Biochemist: The target is a cupin type-2 domain-containing protein from leotiomyceta.

Target sequence: MTHPMSGVQGLPTFTRHITTHNADGIAIFETSDPAKSTPSNSSGAGSLAAEPTWSNFPTSAFGLGYATDHMPPDFNGNGDLATFNKYQEQHPGVVIKGGSVFRAVDMAPGATSPMHRTVSIDYGVILEGEIELELDSGEKRLLKRGDMFVQRGTMHKWKNPSESQPARLVVVQLESKELEVEGKGALKEEFRF

Starting nanobody, numbered sequentially: QVQLQESGGGLVQAGGSLRLSCTTSGFNFRDYIDSWFRQAPGEEREFVGAINSSGSSTDYADSVKGRFTISRDNAKNTFYLQMNSLKTEDTAVYYCARRPLLGALSDNFVWGQGTQVTVSS

Structural biologist: Every structure and binding outcome here comes from computation, not from measurement.

Biochemist: The first trial changes the binder's leucine 105 to glycine and serine 106 to arginine. Does that weaken or strengthen binding?

Structural biologist: Neither; predicted binding is about steady, so the starting design remains our template, the best so far. In CDR3, Gly105 keeps a backbone hydrogen bond to target Thr112 but gives up leucine's packing against Ser113 and Pro114. Binder residue 106 makes no lasting contact either way. The leucine side chain appears dispensable.

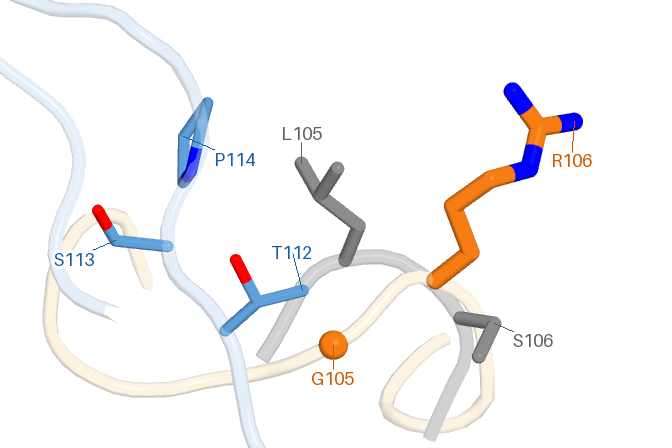
Leucine 105 to glycine and serine 106 to arginine, with old side chains gray, new ones orange, and target Thr112, Ser113 and Pro114 blue. Throughout, dashed lines are the polar contacts of just the one model drawn; the text goes by what most predictions agree on, which may be fewer bonds.

Biochemist: Does aspartate 107 to lysine improve binding, or is it a liability?

Structural biologist: It's a predicted liability, and is dropped. Asp107 in CDR3 rests against target Thr59, whereas the lysine variant has no reliable placement. The reversed charge or longer side chain may be responsible, but there are no contacts to tell us.

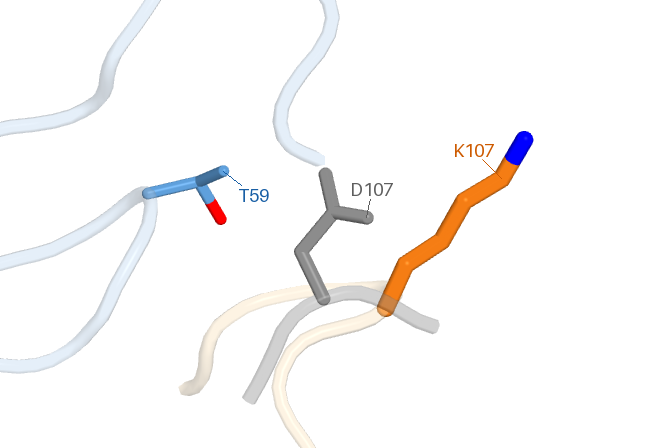
Aspartate 107 to lysine near target Thr59, with the variant laid onto the earlier design's pose.

Biochemist: Is complex formation favoured or disfavoured by glycine 103 to alanine with leucine 105 to glycine?

Structural biologist: Strongly favoured in the prediction, and this becomes the template. In CDR3, Gly103 only grazes the target, while alanine's methyl group packs against target Phe62. Binder residue 105 lets go, and its neighbour Ala104 takes over the backbone hydrogen bond to target Thr112. Elsewhere, binder Asn52 loses its hydrogen bond to target Glu189. Alanine plausibly adds nonpolar contact and steadies the loop, though this trial cannot separate the two edits.

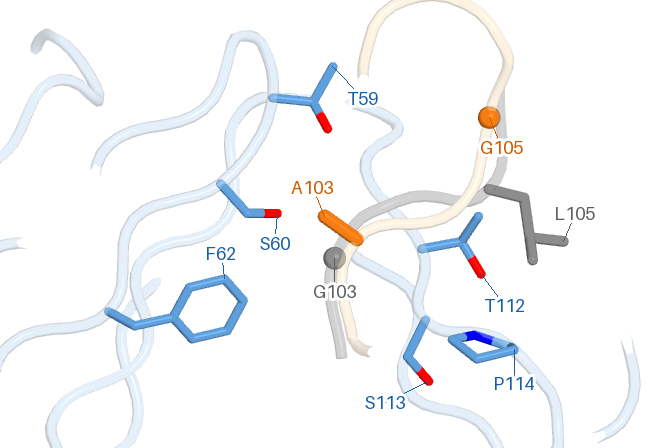
Glycine 103 to alanine and leucine 105 to glycine, with target Phe62, Thr112, Ser113 and Pro114.

Biochemist: Does asparagine 52 to tyrosine impair binding?

Structural biologist: Yes, predicted binding is impaired, so asparagine stays. Either residue at this CDR2 position lies against target Phe191, so the ring gains no new partner, and binder Asp31 loses its packing against target Val94. The extra bulk may displace the neighbouring loop.

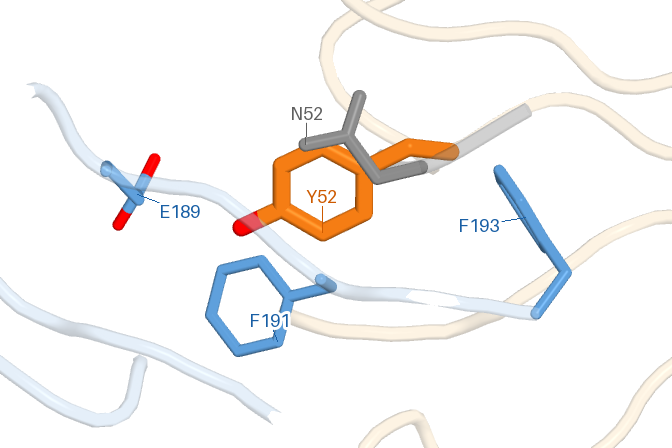
Asparagine 52 to tyrosine, beside target Glu189, Phe191 and Phe193.

Biochemist: For asparagine 108 to serine, which way does binding move, if at all?

Structural biologist: Downward: modelled binding deteriorates, and the template stands. Asn108 in CDR3 packs against target Thr59 and hydrogen-bonds to both its side chain and its backbone. Serine merely brushes target Pro58 and Thr59, probably because it is too short to make those bonds. Binder Ala103 also slips off target Phe62.

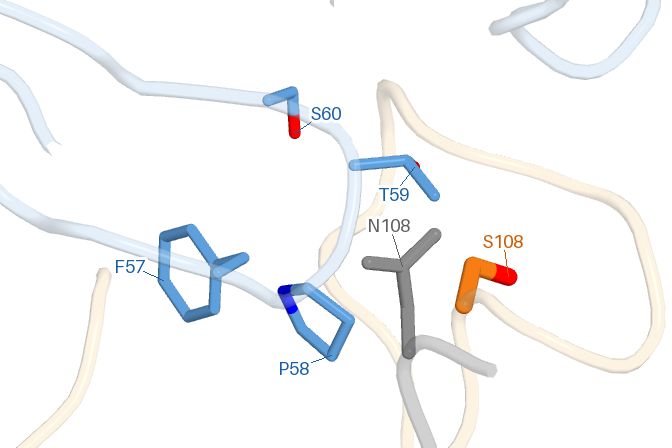
Asparagine 108 to serine, with target Phe57 through Ser60.

Biochemist: Do asparagine 28 to threonine and asparagine 108 to proline weaken or strengthen binding?

Structural biologist: They greatly weaken predicted binding, and neither is kept. In CDR1, Thr28 preserves the contacts with target Met1 and His91. Binder Pro108, which cannot donate a hydrogen bond, trades the bonds to target Thr59 for packing against Pro58. Binder Phe27 also loses target Phe57. Proline is the likelier culprit, but it isn't tested alone.

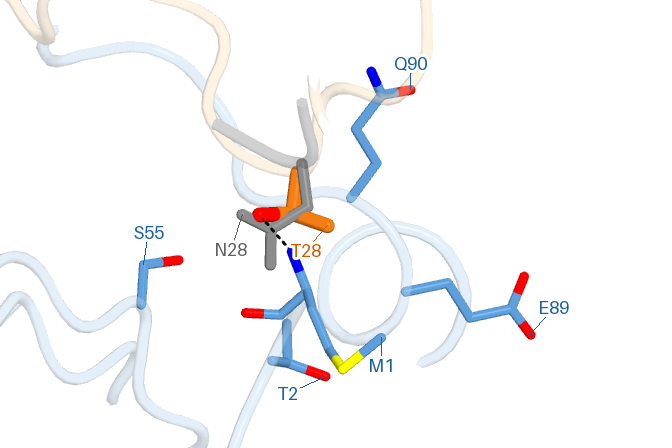
Asparagine 28 to threonine, near target Met1, Thr2 and Gln90.

Biochemist: Does arginine 30 to threonine with alanine 103 to leucine improve binding, or is the pair a liability?

Structural biologist: It's a computed liability, so the template is unchanged. In CDR1, Thr30 retains contact with target Gln90 and His91, loses Pro92, and gains a hydrogen bond to the Gly93 backbone. Binder Leu103 touches target Phe57 and Ser60 as well as Phe62. The contacts don't explain the decline, and either edit could cause it.

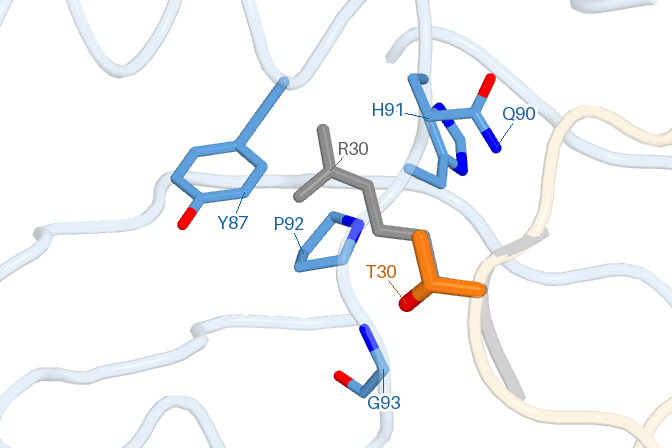
Arginine 30 to threonine, with target Tyr87 and Gln90 through Gly93.

Biochemist: Is complex formation favoured or disfavoured by isoleucine 33 to tyrosine with leucine 101 to tyrosine?

Structural biologist: Heavily disfavoured in the prediction, and both are discarded. In the template, Ile33 in CDR1 meets target Phe193, and Leu101 in CDR3 meets target Phe191. The variant cannot be placed with confidence. Larger rings with polar hydroxyls may not fit against these phenylalanines, though neither edit can be singled out.

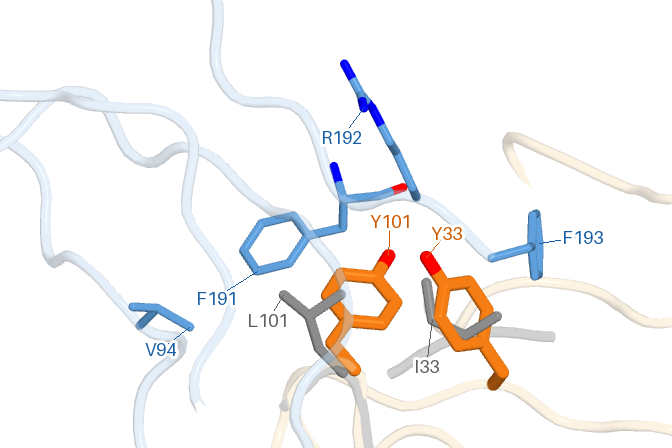
Isoleucine 33 to tyrosine and leucine 101 to tyrosine, with target Val94, Phe191 and Phe193.

Biochemist: Does asparagine 108 to glutamine impair binding?

Structural biologist: Yes, predicted binding is severely impaired, and binder Asn108 stays. Glutamine still packs against target Thr59 and bonds to its side chain, but misses its backbone, while binder Ala103 loses target Phe62. An extra methylene seems to put the same amide out of register. Why that costs more than serine isn't clear from the contacts.

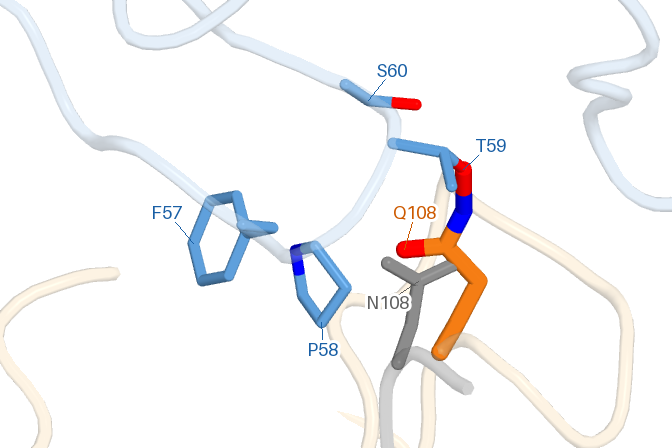
Asparagine 108 to glutamine, with target Phe57 through Ser60.

Biochemist: With phenylalanine 27 to methionine and asparagine 108 to isoleucine, what is the direction of any change?

Structural biologist: Downward: expected binding deteriorates, and neither carries forward. Phe27 in CDR1 lies against target Phe57 and bonds through its backbone to target Gln90, whereas methionine only skims Gln90. Binder Ile108 leans on target Pro58, its nonpolar side chain unable to bond to Thr59. Both edits remove interactions, so both may contribute.

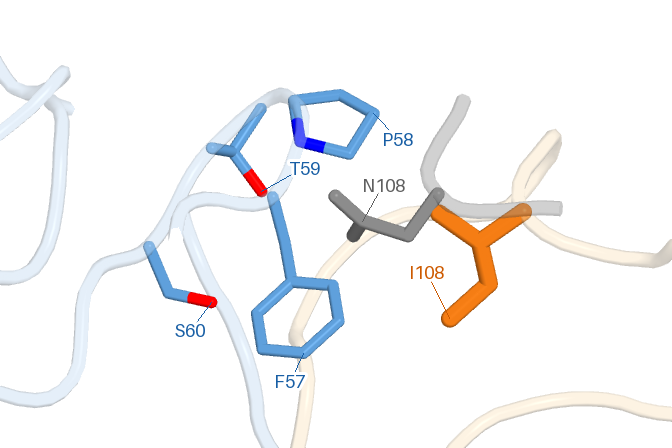
Asparagine 108 to isoleucine, with target Phe57 through Ser60.

Biochemist: Does leucine 102 to asparagine weaken or strengthen binding?

Structural biologist: It weakens modelled binding, so leucine remains. Leu102 in CDR3 nestles among target Phe62, Val94 and His116. Asparagine keeps the Phe62 contact and hydrogen-bonds to His116, but loses Val94. In this largely nonpolar patch, the new bond probably doesn't repay the lost packing and the cost of stripping water from an amide.

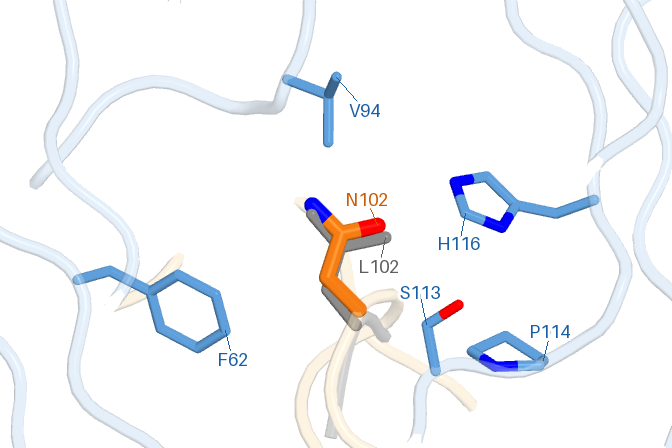
Leucine 102 to asparagine, among target Phe62, Val94 and His116.

Biochemist: Does phenylalanine 109 to leucine improve binding, or is it a liability?

Structural biologist: It greatly improves predicted binding, and joins Ala103 and Gly105 in the template. The effect looks indirect: Phe109 in CDR3 has no persistent target contact, and leucine scarcely reaches target Phe193. However, binder Ser35 and framework Phe37 now pack against that ring, and target Phe191 gains binder Ala50 as a partner while losing binder Leu101. The smaller side chain may let the target's C-terminal tail settle against the body of the nanobody.

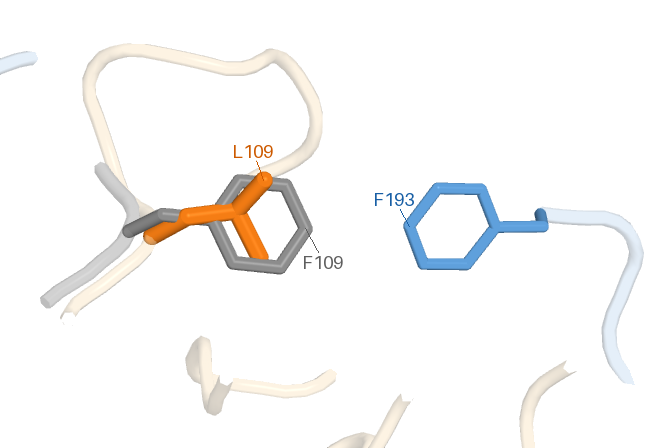
Phenylalanine 109 to leucine, near target Phe193.

Biochemist: Is complex formation favoured or disfavoured by returning alanine 103 to glycine?

Structural biologist: Strongly disfavoured, by prediction, so alanine is retained. In this template, binder Ala103 makes only glancing contacts, including with target Phe62. Glycine gains a backbone hydrogen bond to target Ser60, but binder Ala104 stops packing against target Thr112 and Ser113. This trial isolates the methyl group's value, which may lie more in restraining the loop than in direct contact.

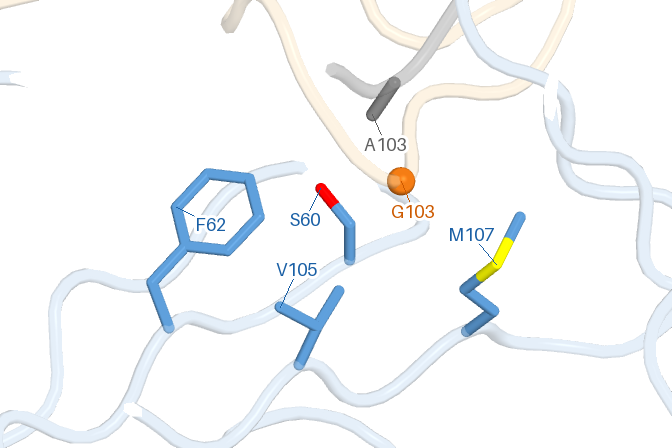
Alanine 103 to glycine near target Ser60 and Phe62, with the old binder laid onto the new pose.

Biochemist: Does alanine 103 to asparagine impair binding?

Structural biologist: Yes, computed binding falls sharply, and the template holds. Asparagine replaces alanine's light touches with a hydrogen bond to target Ser60 and packing against Phe62, but binder Asn108 loses its packing against target Thr59. Taken with glycine, and more tentatively leucine, this suggests a position that needs a side chain but tolerates only a small one.

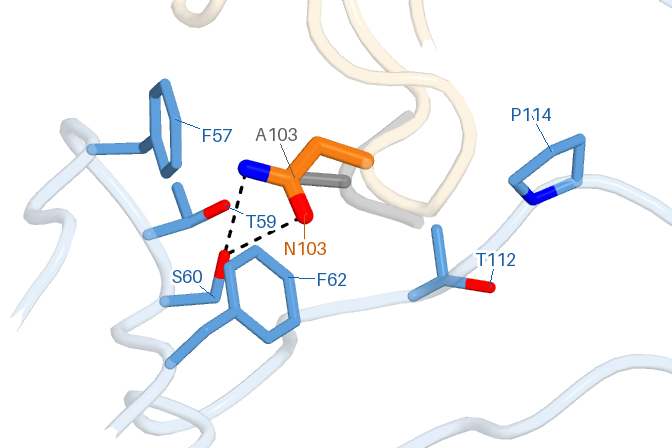
Alanine 103 to asparagine, with target Thr59, Ser60 and Phe62.

Biochemist: For alanine 50 to tyrosine, which way does binding go, if it changes?

Structural biologist: Steeply downward in the prediction, so the edit is dropped. Ala50 in CDR2 touches both target Phe191 and Phe193, and with tyrosine no dependable arrangement of the complex emerges. The new ring probably takes up the space those phenylalanines need.

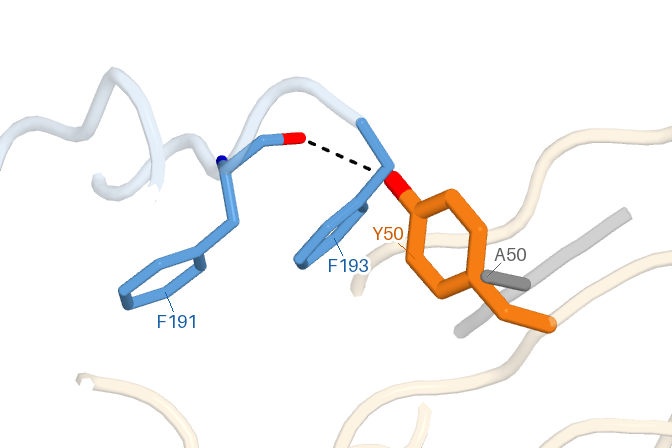
Alanine 50 to tyrosine, beside target Phe191 and Phe193.

Biochemist: Does isoleucine 33 to leucine weaken or strengthen binding?

Structural biologist: It weakens predicted binding a great deal, and isoleucine stays. Binder Ile33 contacts both target Phe191 and Phe193, while leucine reaches only Phe193. Binder Ser35 and Phe37 also lose their hold on that ring. The two side chains are isomers, so the position of the branch appears to matter, beyond simple hydrophobicity.

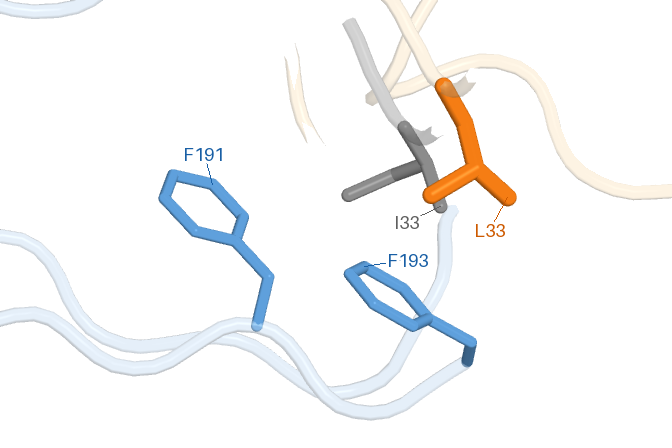
Isoleucine 33 to leucine, beside target Phe191 and Phe193.

Biochemist: Does asparagine 52 to leucine improve binding, or is it a liability?

Structural biologist: It's a large predicted liability, and isn't kept. In the current template, binder Asn52 again hydrogen-bonds to target Glu189 while resting against Phe191. Leucine touches target Phe191 and Phe193 but cannot make that bond, and binder Ile33 and Ser35 lose contacts with those rings. As with tyrosine, a bulkier, less polar residue seems to disturb its neighbours.

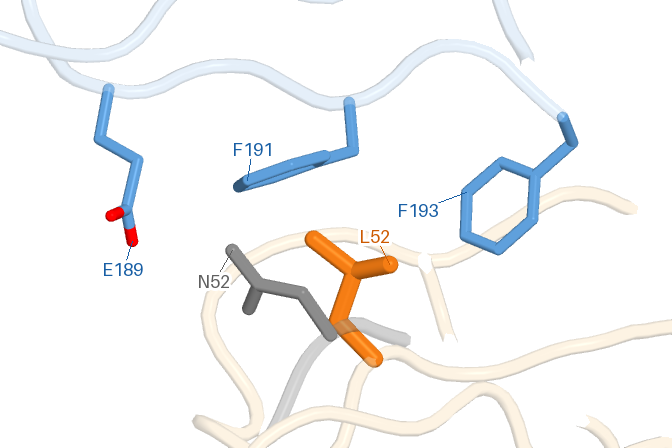
Asparagine 52 to leucine, with target Glu189, Phe191 and Phe193.

Biochemist: Which design comes out best overall?

Structural biologist: The one combining glycine 103 to alanine, leucine 105 to glycine and phenylalanine 109 to leucine. Its predicted binding is far better than the starting design's, and its interface is modelled with confidence.

Final sequence: QVQLQESGGGLVQAGGSLRLSCTTSGFNFRDYIDSWFRQAPGEEREFVGAINSSGSSTDYADSVKGRFTISRDNAKNTFYLQMNSLKTEDTAVYYCARRPLLAAGSDNLVWGQGTQVTVSS

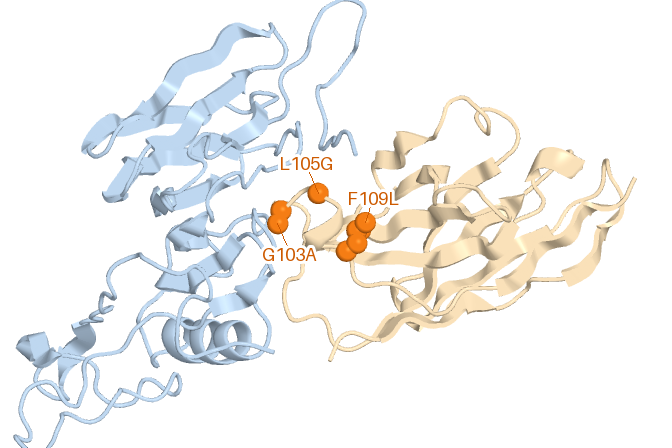
The whole final complex, with the target pale blue, the binder pale orange, and side chains that differ from the start as orange spheres.

Biochemist: What does this target want from a binder?

Structural biologist: The predictions favour a close-fitting cradle for target Phe191 and Phe193, lined by binder Ile33, Ser35, Phe37, Phe47 and Ala50. On the binder, that means beta-branched isoleucine at 33, a small residue at 50, and leucine over phenylalanine at nearby 109. At the edge, they favour compact, polar Asn52, which joins binder Ser54 and Ser56 in bonding to target Glu189.

In CDR3, they favour hydrophobic Leu102 against target Phe62, Val94 and His116. They also prefer alanine at binder position 103, in a loop where Ala104 makes a backbone bond to target Thr112, and asparagine at 108 to bond to both the backbone and side chain of target Thr59. In CDR1, the best design keeps Phe27 against target Phe57 and Asp31 against target Val94, though neither is edited alone.

The predictions argue against crowding the cradle, making binder position 102 polar, putting lysine at 107, or changing the reach of Asn108. They also give little reward for a new contact that costs neighbouring residues theirs.